# Substitutions in a minibinder against a cyclic nucleotide-binding protein

The target is a cyclic nucleotide-binding protein from Pseudomonadota, or possibly one domain of it.

Target sequence: MDIHQEVDLLRKIPMLARLDTSKLKLLAFTSRLMHYEDGEVLFSINDPADSVYLVIEGEVEIMATTKAGDFTSVVRGVNSLVGEMAVISKSRRSATVRASGHVAALCMEGSIFLQLITSNPDVALDVLRQLSDKLVEAHHTNEALYSQLELHS

Starting binder sequence: MTIKEERAKSGKAQRKAFKKVDDVLNDPNKSLQQFQDIIEEIAKAYLKFDAETIDIVEDKKEDEARN

This is the structural model for those sequences.
Amino acid sequence: MDIHQEVDLLRKIPMLARLDTSKLKLLAFTSRLMHYEDGEVLFSINDPADSVYLVIEGEVEIMATTKAGDFTSVVRGVNSLVGEMAVISKSRRSATVRASGHVAALCMEGSIFLQLITSNPDVALDVLRQLSDKLVEAHHTNEALYSQLELHS
Amino acid sequence: MTIKEERAKSGKAQRKAFKKVDDVLNDPNKSLQQFQDIIEEIAKAYLKFDAETIDIVEDKKEDEARN
């Protein structure tokens, strides 16, 4: 796939849609468009977190790992960031992420990701909304589990 | 959106992060450093909830194994 084809794919992604062609070309040159088949792992729990993934096509599963086994915590589709929390917080990966069917994802080094959001206000606002939504989702999941254990009633 | 639900089990860190998000969204003159600080706080709060959820699930599975 050549750079012009990659730019065309990236332009379709809502987070990137307002970037001009030169910025999309720079992003494509400085990042890697990765392809995964069903069940392939993007990264594993406890890996060093040096890159952020943006889902371009398909869905990924965020796997929670426990002593009793793995289970799917959440599914993320097109336009979703994946693995950004560990990069932002400078920690190791907190989960394993696996492709569900065919997946294309843009793999951005942490510095490229931070430069993207700090240089482009529209991208920054979209990213901030995704982070906020994920925090609310995590809190709701945590609250629902406590309710099942009847710690609230 | 769901401020009431967020407050039901919210820790101080989570509420602080949401307030800072509101401040940035309503004031485009905030510095770049303030934005970076906010996303770091959100990420840390998220990871704390994620770890706590894992602990709850592990405790539940251990109790089921004993029964």
């Amino acid at each position: 796939m050549d750079i012009h084809q990659e730019v065309d794919l990236l332009r379709k992604i809502p987070m990137l849609a307002r970037l001009d062609t030169s910025k999309l070309k720079l992003l494509a040159f400085t990042s890697r468009l990765m392809h995964y088949e069903d069940g392939e792992v993007l990264f594993s729990i406890n890996d060093p977190a040096d890159s952020v993934y943006l889902v371009i096509e398909g869905e990924v599963e965020i796997m929670a790992t426990t002593k009793a086994g793995d289970f799917t915590s959440v599914v993320r589709g097109v336009n979703s960031l994946v693995g950004e929390m560990a990069v932002i917080s400078k920690s190791r990966r907190s989960a394993t992420v696996r492709a569900s069917g065919h997946v294309a994802a843009l793999c951005m080094e942490g510095s490229i990701f931070l430069q993207l959001i700090t240089s482009n206000p529209d991208v920054a606002l979209d990213v901030l909304r995704q982070l906020s939504d994920k925090l609310v989702e995590a809190h709701h999941t945590n609250e629902a589990l406590y309710s099942q254990l009847e710690l609230h009633s | 959106m769901t401020i009431k639900e967020e407050r039901a089990k919210s820790g101080k860190a989570q509420r602080k992060a949401f307030k800072k998000v509101d401040d940035v969204l309503n004031d485009p003159n905030k510095s770049l450093q303030q934005f970076q600080d906010i996303i770091e706080e959100i990420a840390k709060a998220y990871l704390k909830f994620d770890a706590e959820t894992i602990d709850i699930v592990e405790d539940k599975k251990e109790d089921e194994a004993r029964n």

All structures and binding outcomes described here are computed predictions, with no affinity measurements behind them.

1. K60I, in the binder's second helix, gives a better predicted binder. The lysine only grazes target Q148, whereas isoleucine rests against both Q148 and L149, and a branched hydrocarbon plausibly suits that leucine better than a flexible, charged chain. Binder I3 and E6 also come to meet target Y146, and binder R7 reaches target E143. This variant becomes the running best.

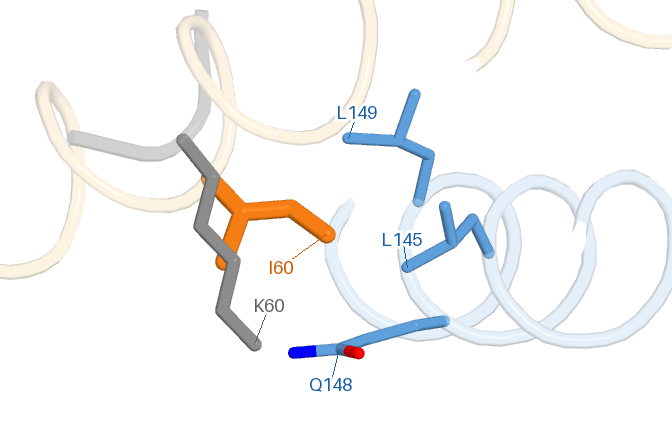
K60I beside target L145, Q148 and L149, with the old side chain in gray, the new one in orange and target residues in blue. Throughout, dashed lines are the polar contacts of just the one model drawn; only those that persist from model to model count as bonds in the text.

2. E6K, in the first helix, has a positive predicted effect and is carried forward. Both side chains lie against target Y146, so the local contact does not explain the gain. Elsewhere, binder F35 gains target L128, while binder I3, F18 and A45 lose contacts. One possibility is that a positive charge is better suited to a target helix bearing the acidic E143 and E150.

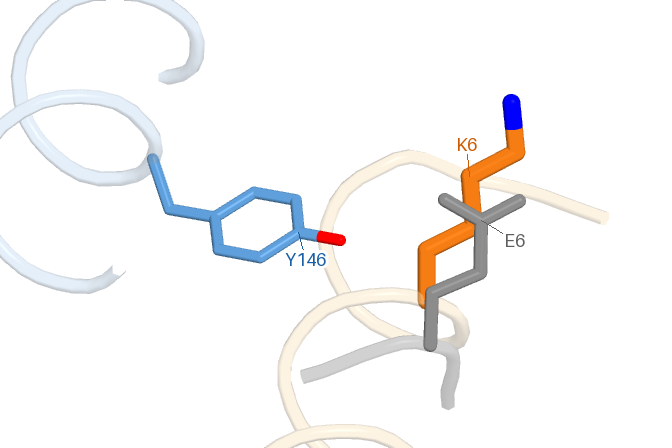
E6K shown with target Y146.

3. With E52Q in the second helix, the design is less likely to bind, by the model. The glutamate skims target N142 and Y146, and the neutral amide forms a hydrogen bond to N142. Binder T53, however, loses target L145. That loss or the missing charge may outweigh the new bond and some added packing elsewhere. E52 stays.

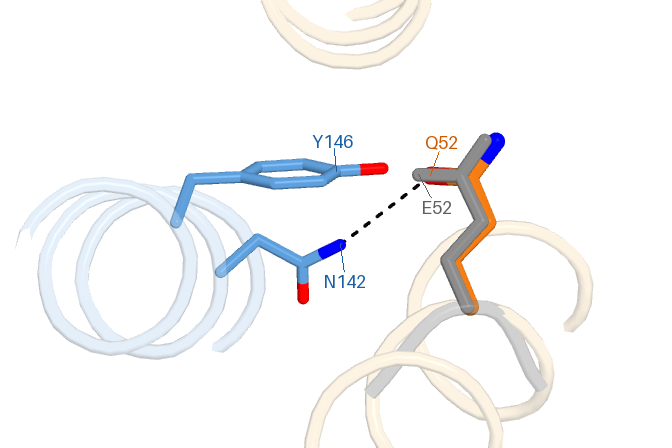
E52Q beside target N142 and Y146.

4. E58N, further along the second helix, has a neutral predicted effect. Asparagine preserves both the contact with target K67 and the hydrogen bond to its backbone. It gives up target T66, which binder V57 now touches. The backbone bond appears not to need a charged partner, and the running best is unchanged.

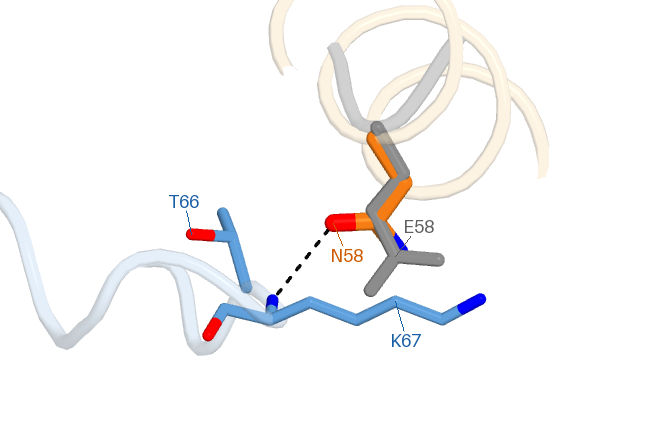
E58N with target T66 and K67.

5. I56F, also in the second helix, yields a far poorer predicted binder and is dropped. Phenylalanine meets the same target residues as isoleucine, L145, Y146 and L149, while binder D59 loses target L149. These contacts hardly account for so large a decline, but a rigid ring may fit poorly where the smaller aliphatic side chain sits against the target helix.

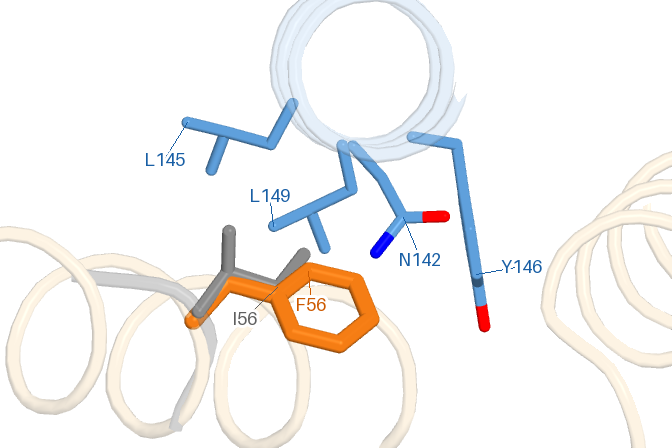
I56F among target N142, L145, Y146 and L149.

6. A17Y, in the first helix, leaves the design about as likely to bind, by the model. Although much larger, tyrosine makes only the glancing contact with target L135 that alanine does, suggesting that this position lies at the margin of the interface. The running best keeps A17.

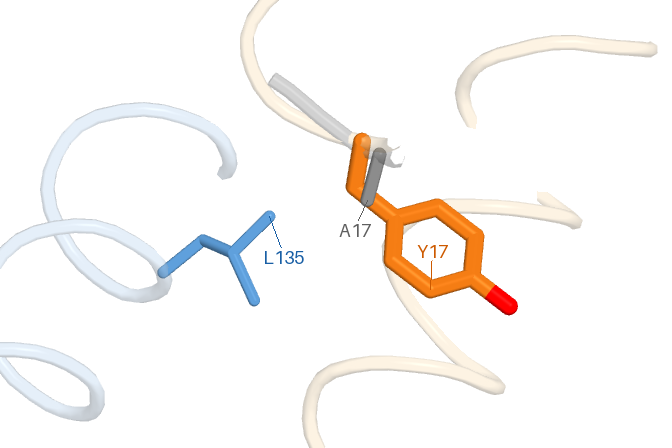
A17Y near target L135.

7. The predicted effect of F35G, in the second helix, is negative. Phenylalanine covers a nonpolar patch formed by target I117, A124 and L128, whereas glycine holds no lasting contact. Leaving this patch uncovered probably costs hydrophobic burial, and glycine may also loosen the binder's helix. The substitution is not kept.

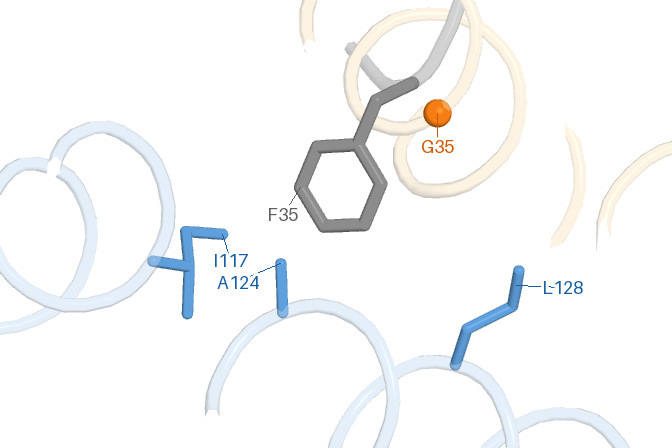
F35G facing target I117, A124 and L128.

8. R7M, in the first helix, makes a poorer predicted binder. Arginine forms salt bridges with target E143 and E150, hydrogen-bonds to S147 and lies along Y146. Methionine retains only the Y146 contact. It can imitate arginine's hydrocarbon stem but not its charged tip, which likely explains the decline. R7 remains.

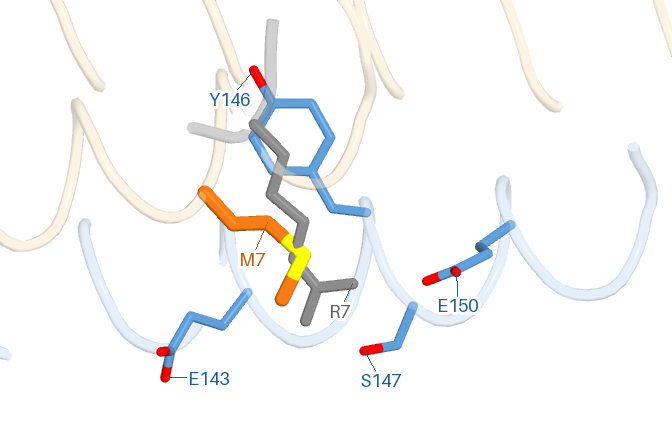
R7M with target E143, Y146, S147 and E150.

9. For V24R, in the first helix, the predicted effect is negligible. Valine just brushes target L128, and arginine finds no steady partner. Packing shifts elsewhere, with gains on the binder's second helix and losses on its first. The position seems to contribute little directly, and the running best stands.

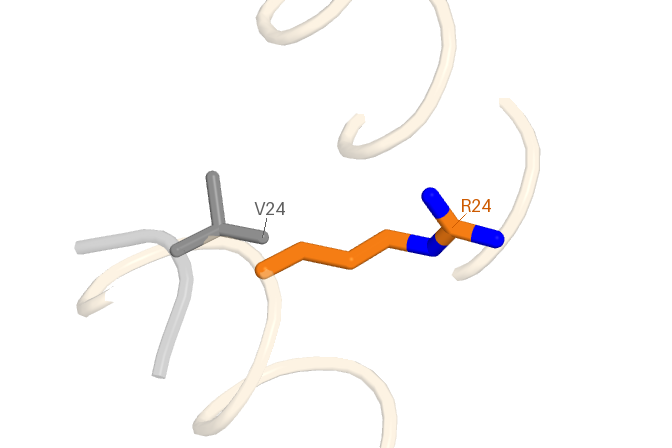
V24R with the old binder overlaid on the new pose, and no target residue near enough to draw.

10. I3V, near the start of the first helix, gives a comparable predicted binder. Valine is one carbon shorter but still reaches target L149 and E150, so either branched side chain seems adequate here. The running best retains isoleucine.

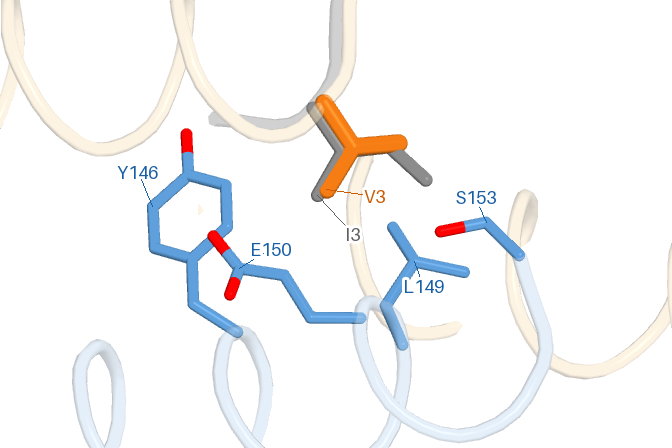
I3V beside target Y146, L149, E150 and S153.

11. F35L makes the design more likely to bind, by the model, and joins the running best. Of the ring's target partners, I117, A124 and L128, leucine keeps only A124. Its neighbors on the second helix gain, however: binder L32 meets target P121, and binder I39 meets target I117 and A124. Taken with F35G, this suggests that the site needs a hydrophobic side chain, but that one smaller than phenylalanine lets the surrounding helix settle better.

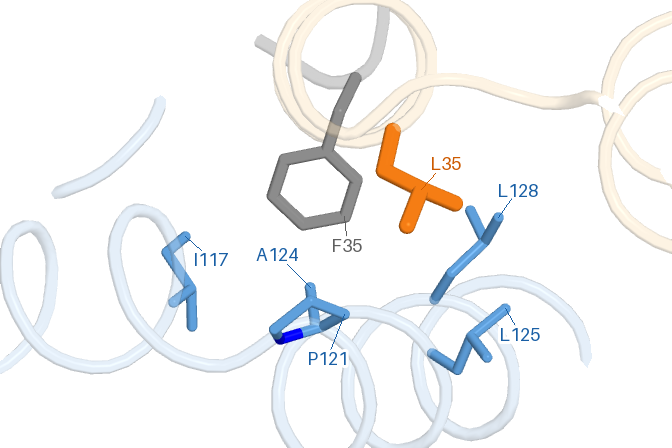
F35L among target I117, P121, A124, L125 and L128.

12. I39W, one turn along the same helix, has a strongly negative predicted effect. Isoleucine nestles among target I88, I117, A124, V127, L128 and L131. Tryptophan loses I88 and V127 despite its size, and binder V21 and L32 part from target L128 and P121, respectively. The indole is probably too bulky for this hollow and disturbs the packing around it. I39 is retained.

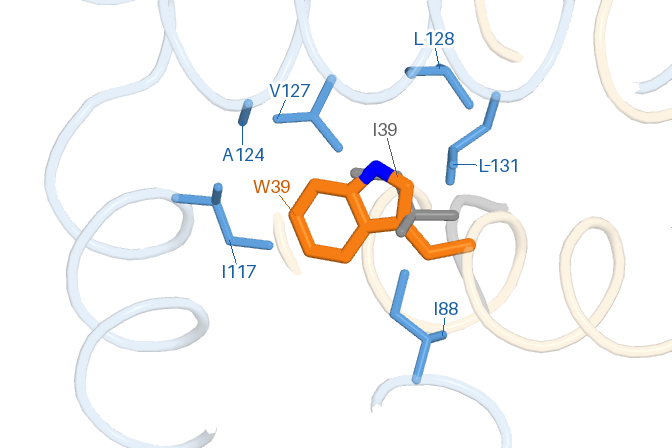
I39W with target I88, I117, A124, V127, L128 and L131.

13. With K4Y in the first helix, the design is neither more nor less likely to bind, by the model. Tyrosine leans on target E150 as lysine does. The lysine forms no salt bridge there, which may be why its charge is dispensable. The substitution is not adopted.

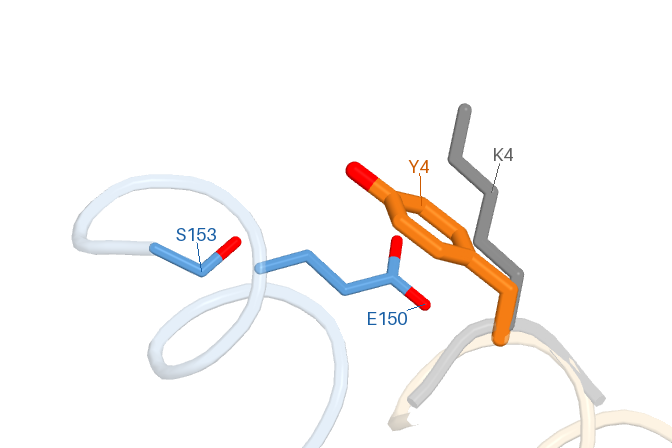
K4Y near target E150 and S153.

14. E40V, in the second helix, produces a similar predicted binder. Both residues touch target I88. A nonpolar side chain might seem the better match for isoleucine, but valine adds no partner, and glutamate's methylene groups may already serve the purpose. E40 stays.

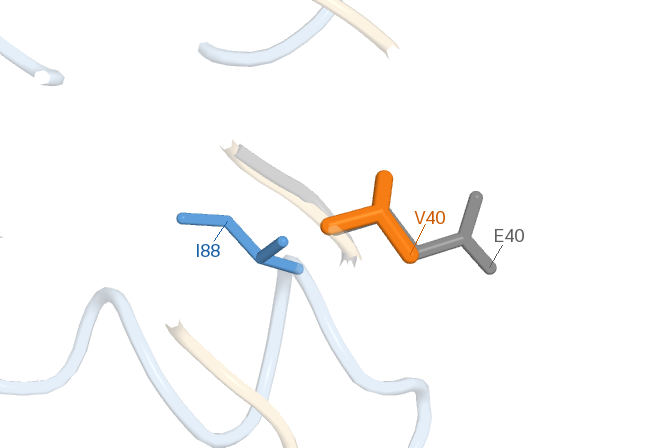
E40V beside target I88.

15. The predicted effect of I42A, in the second helix, is positive, and the variant becomes the running best. Isoleucine contacts target L131 and L135, while alanine keeps only L131, and binder V21 newly meets target S132. The direct contacts do not explain the gain. Alanine's strong helix preference, or a closer approach allowed by its small size, may be responsible.

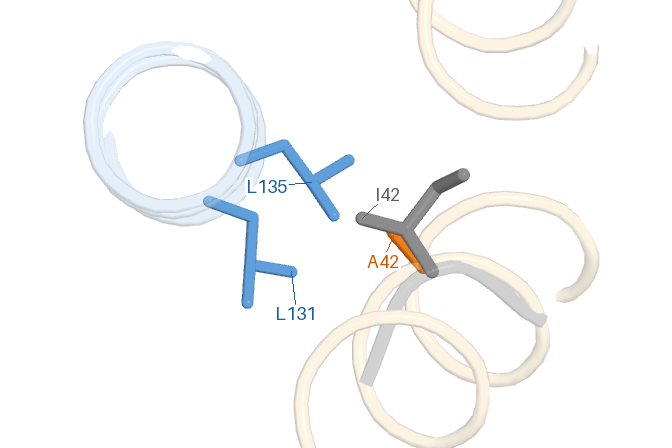
I42A facing target L131 and L135.

16. S10Q and F18I, made together in the first helix, give a better predicted binder and are both kept. Glutamine preserves serine's contact with target Y146 and adds a hydrogen bond to it. Isoleucine spans target L135, V136 and H139, where phenylalanine touches only V136. Binder R7 and D22 also gain hydrogen bonds to target S147 and S132, respectively. Longer polar reach and a snugger aliphatic fit could each help, but neither substitution is tested alone.

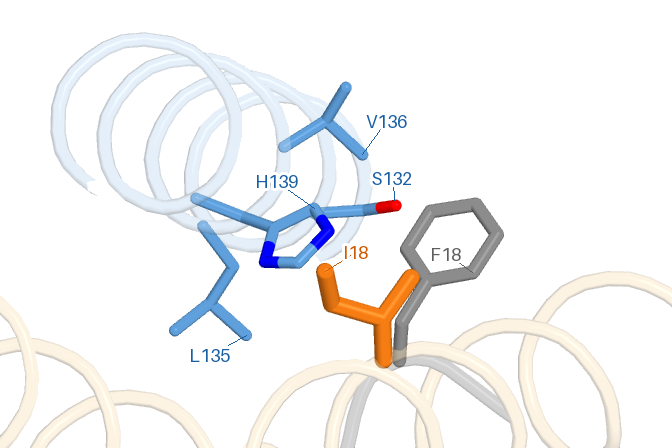
F18I with target S132, L135, V136 and H139.

The best design overall carries E6K, S10Q, F18I, F35L, I42A and K60I. It is a far better predicted binder than the start, and its interface is modelled with confidence.

Final binder sequence: MTIKEKRAKQGKAQRKAIKKVDDVLNDPNKSLQQLQDIIEEAAKAYLKFDAETIDIVEDIKEDEARN

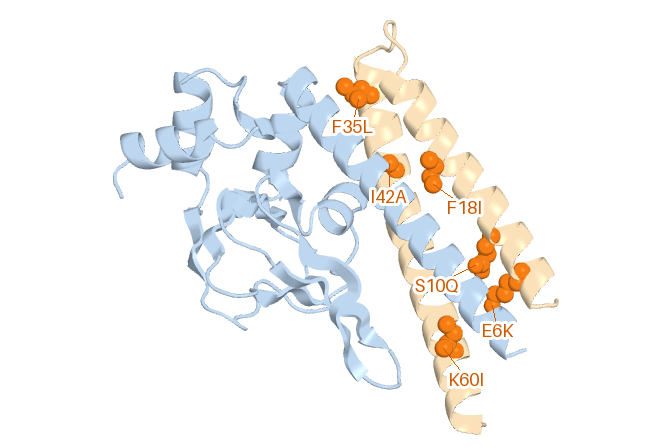
The final complex, with the target in pale blue, the binder in pale orange and side chains that differ from the start as orange spheres.

The predictions favor a binder that lays moderately sized aliphatic side chains along the target's helical surface. Binder L35 and I39 cover the patch around target A124 and L128, with a small A42 beside target L131. Further along, binder I56 and I60 cover the stretch from target L145 to L149. Binder Y46 and F49 lie between these regions, against target L135 and A138, although no trial varies them.

Among polar contacts, the predictions favor arginine at binder position 7, bridging target E143 and E150. They prefer lysine to glutamate at position 6 and glutamate to glutamine at 52, while either glutamate or asparagine at 58 can bond to the backbone of target K67. Binder Q10 and I18 are favored as a pair, and positions 3, 4, 17, 24 and 40 tolerate the substitutions tried. The changes to avoid, by the model, are bulky aromatic rings at binder positions 39 and 56, removal of the side chain at 35, and loss of the charged group at 7.